The target is a KOW domain-containing protein from Eubacteriales.

Target sequence: MPWYVLRTAVGKEDWALVLLQRVFDDINIVFPKRRLSWRKKGRVIDVVKPLFSGYLFVSASQRQVIRLNLWLRTQKVDIWFLKVGNFLTPISEQEMIIIRKLLSSDGIVEESQIVKAGQRVMVVSGPLVGLEGIIKECSRRNRRITIGVTVAGEERQVELEGNWVDVY

Starting minibinder: MSRPERVFRGKLSYYKRQRDKVKAKLDNGELSDEEFAEELAGLNPIFDDARRYFKRHLPNEDFNEAVLDFLRSN

Folding the sequences together gives this model.
């Protein structure tokens, strides 16, 4: 089943998901999110943010996408399919495989456990196990790992939560 | 379940039945893709009625959560 990208206004992704699911409960729509720890004034706050702001992922046949797109035209809403050129193009299988590997069953990218061995970092558990090749930089101080993920042929950098553990 | 919650879920059930009839017409070859989209859009007033009822009688509850809870159980 191919995957397509729907765009929304930033911050309207959950609203768009509900809107679409009330009409098309037979279409698999995913809103990827990431869990981060945010530290302010000695407090640690667990936050869940979009993995890609203004992006939903739709697993559907070409006919289902055509029907969904026709229905969207009847609505005065800021939701549209991402196009490459003038064409509704599914994202590549390889792009979606990486995104799906990152997600928990709840559609959230959780923290990864990191070990520093000399000049290298190794992921010992969590969503980045086996995906070290997409890591762009790490900040142990900020507990963040920046990864590069390609979506519809464009690389996007996102920050994920990292937890550095000591090895003896 | 409160009485307003029961009435709201009844309105959503009615919406779902009308939606499922439109989907059945498509599955039976009675509608083009364009006609299907138009008939689905014609159901907006039914859903909007449920939304207005919810906002009026259940103003302290989350509308989107209530809709999702209904869809998951039905």
């Amino acid at each position: 089943m191919p995957w397509y990208v729907l765009r929304t206004a930033v911050g309207k992704e959950d609203w768009a998901l509900v809107l679409l699911q009330r009409v098309f409960d037979d279409i698999n729509i995913v809103f990827p999110k990431r869990r981060l720890s945010w530290r302010k004034k000695g407090r640690v706050i667990d936050v869940v943010k979009p993995l890609f702001s203004g992006y939903l992922f739709v697993s559907a046949s070409q006919r289902q996408v055509i029907r969904l797109n026709l229905w969207l035209r009847t609505q005065k809403v800021d939701i549209w399919f991402l196009k490459v050129g003038n064409f509704l193009t599914p994202i590549s299988e390889q792009e979606m495989i990486i995104i799906r590997k990152l997600l928990s069953s709840d559609g959230i990218v959780e923290e990864s456990q990191i070990v520093k061995a000399g000049q290298r970092v190794m992921v010992v558990s969590g969503p980045l196990v086996g995906l070290e090749g997409i890591i762009k930089e790490c900040s142990r101080r900020n507990r963040r790992i920046t990864i590069g993920v390609t979506v519809a042929g464009e690389e996007r950098q996102v920050e994920l939560e990292g937890n550095w553990v000591d090895v003896y | 379940m409160s009485r307003p919650e029961r009435v709201f879920r009844g309105k959503l059930s009615y919406y779902k039945r009308q939606r499922d009839k439109v989907k059945a017409k498509l599955d039976n070859g009675e509608l083009s893709d364009e006609e299907f989209a138009e008939e689905l859009a014609g159901l907006n007033p039914i859903f909007d009625d449920a939304r207005r009822y919810f906002k009026r009688h259940l103003p302290n509850e989350d509308f989107n959560e209530a809709v999702l809870d209904f869809l998951r159980s039905n």

Every structure and effect described here was computed, and none was measured.

The first variant, S13Q+D69A, had higher predicted affinity than the starting binder. Neither position, on helices 1 and 3, made lasting contact with the target before or after. Elsewhere, binder N44 gained a hydrogen bond to target R22, while binder L40 and L71 lost touch with target F24 and R22, respectively. These shifts offered no clear explanation. The variant became the template, the design on which further changes were made.

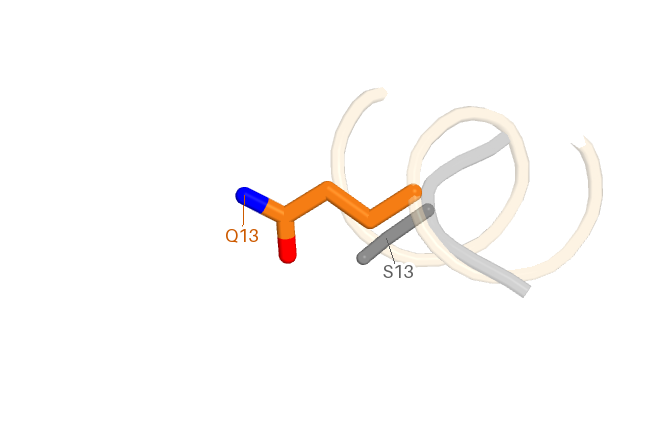
S13Q, with the old side chain in gray and the new in orange; target residues, otherwise blue, are too distant to appear. Each close-up shows one of several predicted models, with close polar atoms joined by dashes; the text counts only contacts that most of the models share.

R19H made the modelled interaction far weaker. From binder helix 1, the arginine had hydrogen-bonded to the backbone of target R22, rested against V23 and formed a salt bridge with D25. Histidine is shorter and mostly uncharged, so it probably could not do all three jobs, though the variant could not be placed reliably on the target.

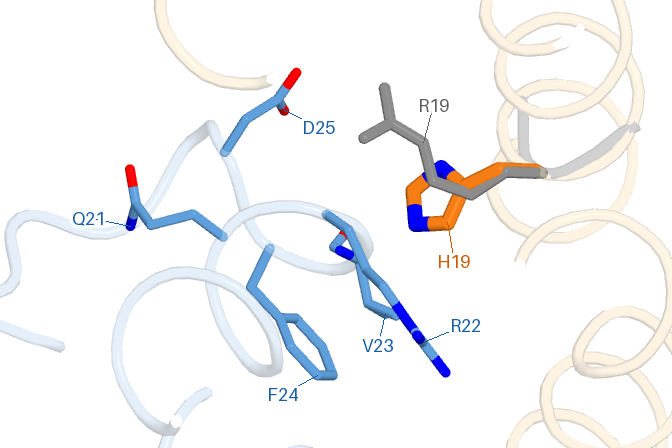
R19H beside target R22, V23 and D25.

With L68I, predicted affinity was essentially unchanged. The leucine on binder helix 3 had touched target V18 and Q21, whereas isoleucine kept only V18. Meanwhile, binder F36 picked up target R67, and binder L40 regained target F24. Either hydrophobic side chain seemed adequate for covering V18, and the template kept its leucine.

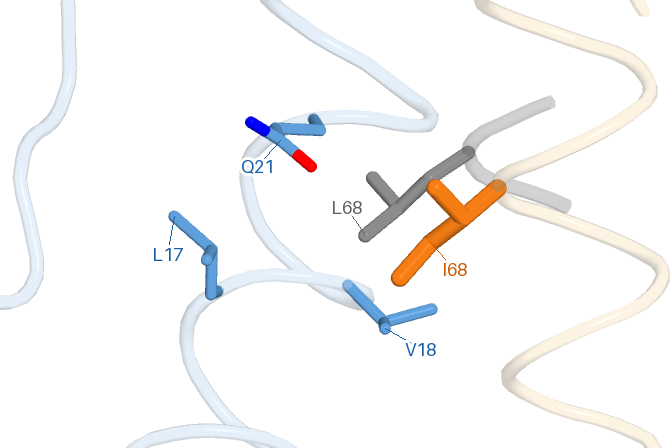
L68I with target L17, V18 and Q21.

Predicted affinity decreased sharply with A37E. The small alanine on binder helix 2 had nestled against target L70 and W71. No trustworthy arrangement emerged for glutamate, which likely brought too much bulk and a poorly accommodated charge to this hydrophobic patch.

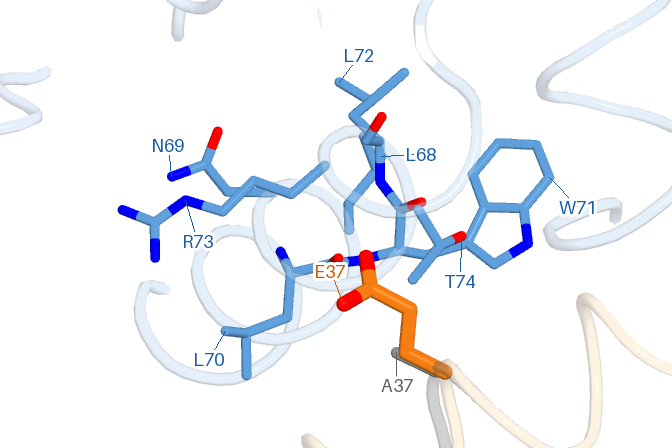
A37E and the target stretch around L70, W71 and T74.

F36I was also predicted to bind much more weakly. Binder F36 had only grazed target F24, and the variant's binding geometry was uncertain, so the contacts did not account for such a large loss. Perhaps the ring supported the binder's own helices in a way that the smaller, beta-branched isoleucine could not.

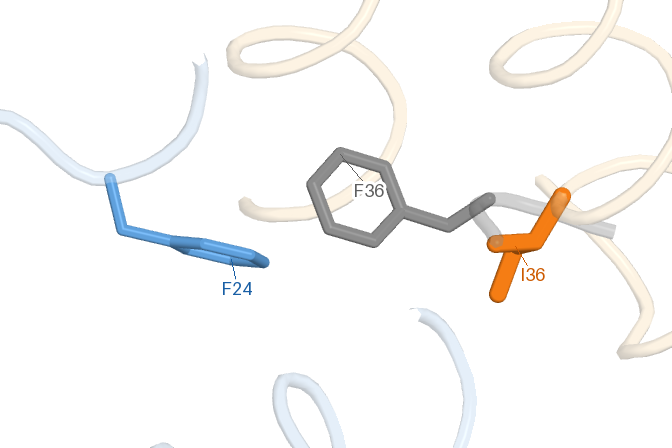
F36I next to target F24.

R19Y+D33K was far inferior to the template by the score. Binder R19 had paired with target D25 while also engaging R22 and V23, and binder D33 had paired with target R67. Tyrosine removed the positive charge from the first pair, and lysine put like charges together in the second. Either could have been responsible, and the model was too uncertain to show new contacts.

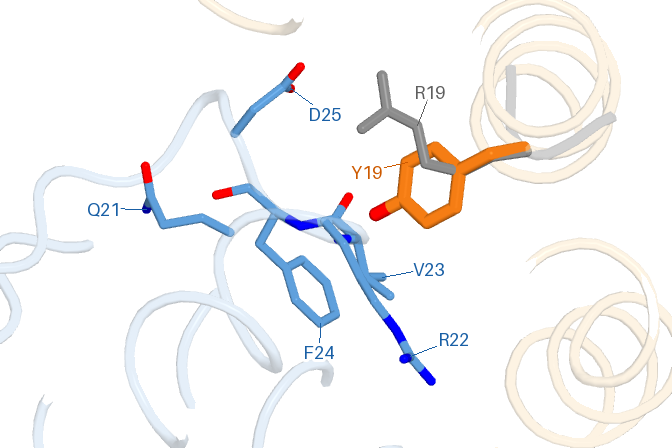
The R19Y change near target R22, V23 and D25.

For N44L+F47Q, predicted affinity was much lower. Binder N44 had hydrogen-bonded to target R22 and Q75, and the ring of binder F47 had lain against that same arginine. A leucine side chain cannot make those bonds, and glutamine lacks a broad aromatic face. The hold on R22 plausibly suffered, but there was no dependable complex to inspect, and the two effects could not be separated.

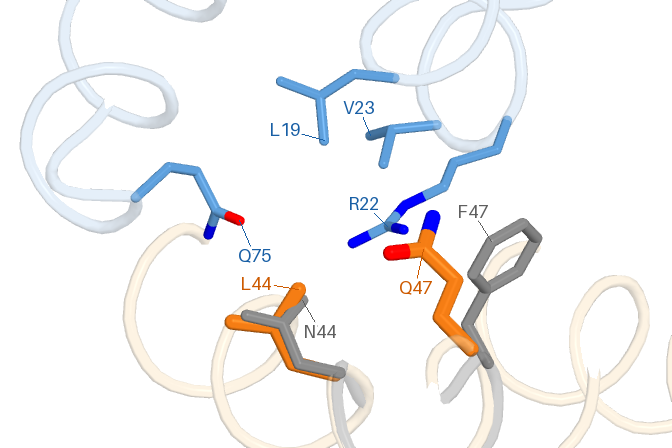
N44L+F47Q with target R22, V23 and Q75.

The modelled interaction got weaker with L40F. Like the leucine, the binder's new phenylalanine touched target V23 and W71. Around it, binder F36 gained contacts with target V23, F24 and R67, but binder K23 lost its hydrogen bond to the target V23 backbone and its salt bridges with D25 and D26. The larger ring may have shifted the interface, trading valuable polar bonds for extra packing.

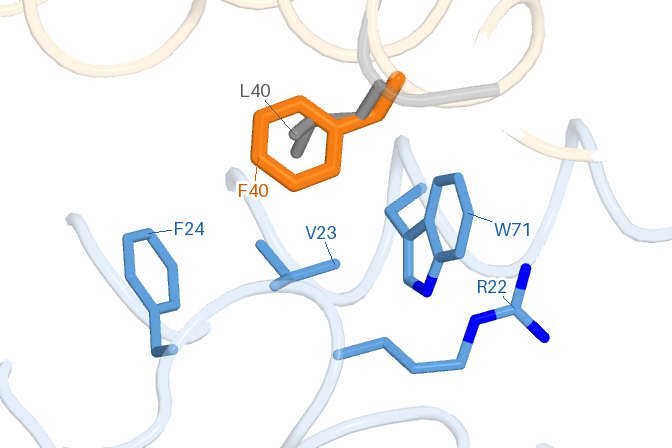
L40F among target R22, V23, F24 and W71.

Y15F+E35Q+N44D increased predicted affinity. At binder position 44, aspartate kept the hydrogen bond to target Q75 and turned the one to R22 into a salt bridge. Binder F15 still leaned on R22 but, lacking tyrosine's hydroxyl, no longer bonded to its backbone. Position 35 stayed out of the interface, and binder F36 settled against target F24. A negative charge beside R22 made chemical sense, although no single change could be credited. All three entered the template.

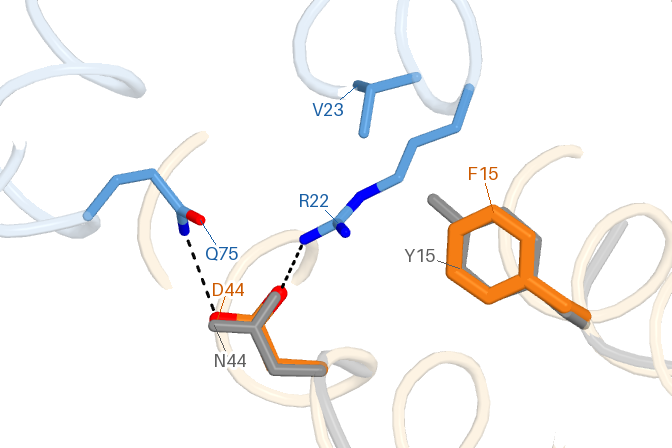
N44D and Y15F with target R22, V23 and Q75.

On this template, D33E+E34W lowered predicted affinity steeply. Binder D33 had formed salt bridges with target R63 and R67, while binder E34 had merely brushed target L70. Glutamate kept the charge at 33, so its extra length may have spoiled the pairing, or the bulky tryptophan may have been hard to fit. The prediction left their positions unresolved.

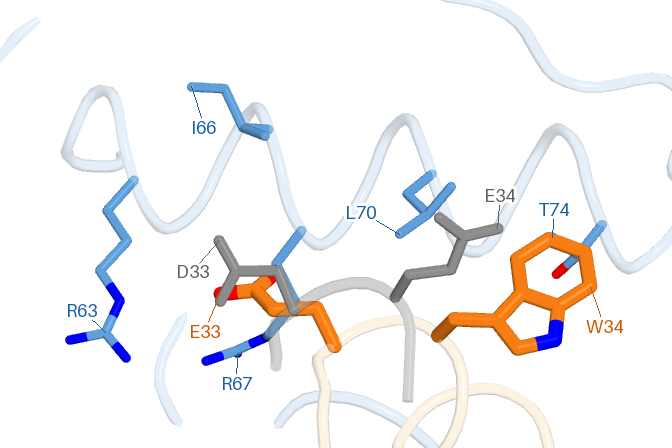
D33E+E34W facing target R63, R67 and L70.

The E65Q variant was predicted to bind more tightly. The glutamate on binder helix 3 had no persistent partner, whereas glutamine lightly touched target D14. Binder L68 also gained contact with target L17, and binder A37 lost target W71. Removing a negative charge near the acidic D14 may have eased repulsion. The change was carried forward.

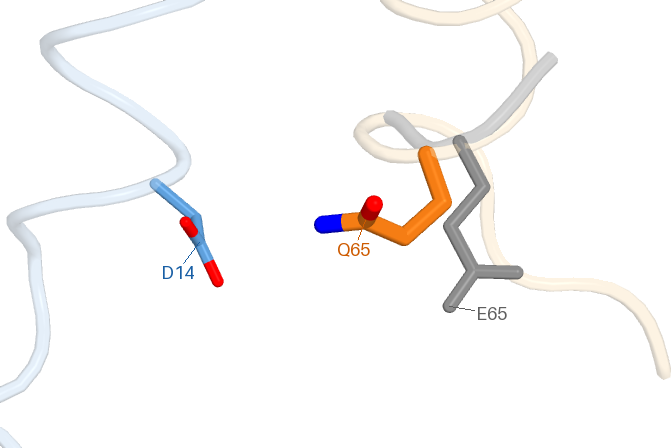
E65Q near target D14.

K23Y+D33Q+F47A gave a much weaker modelled interaction. Binder K23 had bonded to the target V23 backbone and paired with D25 and D26, binder D33 had bridged target R63 and R67, and binder F47 had covered target R22. Losing two charges and a ring probably undermined several anchors at once, and no credible binding mode remained.

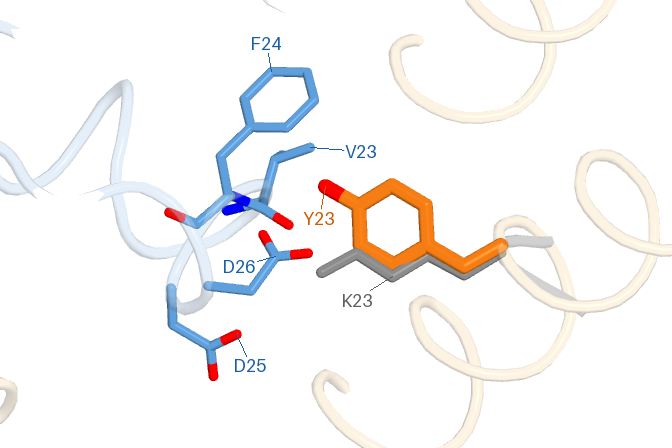
The K23Y change beside target V23, D25 and D26.

Predicted affinity fell a long way with F36L+R51W+N64V. In the template, binder F36 had touched target F24, and binder N64 had touched target D14 and V18. Binder R51 had sat near the like-charged target R22, so replacing it could have relieved repulsion, but any such benefit was outweighed. The new contacts could not be established. Given F36I, loss of the ring at 36 was one suspect.

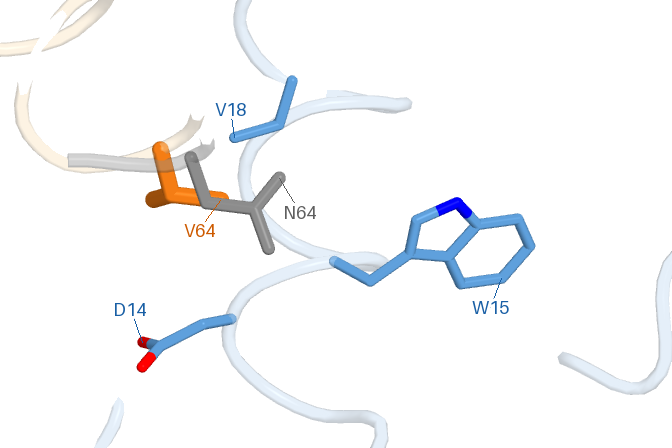
The N64V change with target D14, W15 and V18.

D44N+N64V left predicted affinity about where it was. Binder N44 traded the salt bridge with target R22 for a hydrogen bond and kept target Q75. Binder V64 retained target D14 and V18 and added W15, which binder F63 now reached too. Extra hydrophobic contact may have offset the lost charge, or neither change mattered much. Valine alone thus seemed unlikely to explain the previous variant's decline. The template stayed as it was.

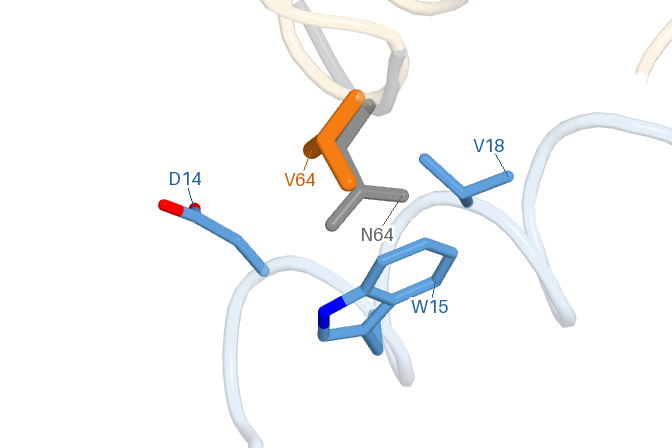
N64V alongside target D14, W15 and V18.

D33T+L68W was predicted to bind far more weakly. Threonine could not supply the charge with which binder D33 had held target R63 and R67. Tryptophan may also have been too large for the spot that binder L68 had filled against target L17 and V18. The variant's placement was unreliable, and both explanations remained open.

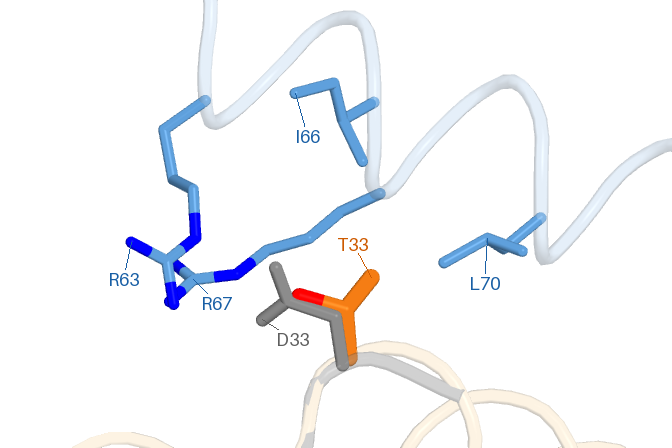
The D33T change opposite target R63 and R67.

The best design overall carried S13Q+Y15F+E35Q+N44D+E65Q+D69A. Its predicted affinity was far higher than the starting binder's, and its interface was modelled with confidence.

Final sequence: MSRPERVFRGKLQYFKRQRDKVKAKLDNGELSDEQFAEELAGLDPIFDDARRYFKRHLPNEDFNQAVLAFLRSN

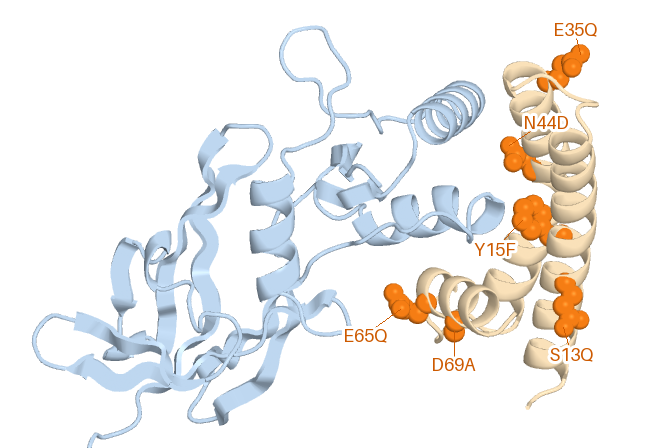
The final complex, with the target in pale blue, the binder in pale orange and the changed side chains as orange spheres.

For this target, the predictions favored complementary charges around a closely fitted hydrophobic center. On the binder, that meant long, positive R19 and K23 at the target's D25–D26 loop, and aspartate at 33 facing target R63 and R67. Every variant that replaced D33 fared badly, although each carried other changes. Target R22 was well served by binder aromatics at 15 and 47 and by aspartate or asparagine at 44, which also reached target Q75.

In the center, the models preferred the binder's small A37 against target L70, its L40 against target V23 and W71, and its F36 near target F24. Along binder helix 3, leucine or isoleucine at 68 suited target V18, and neutral glutamine at 65 did better than glutamate near target D14. The predictions argued against removing the charged anchors, putting a larger, charged residue at 37, enlarging 40 or giving up the ring at 36.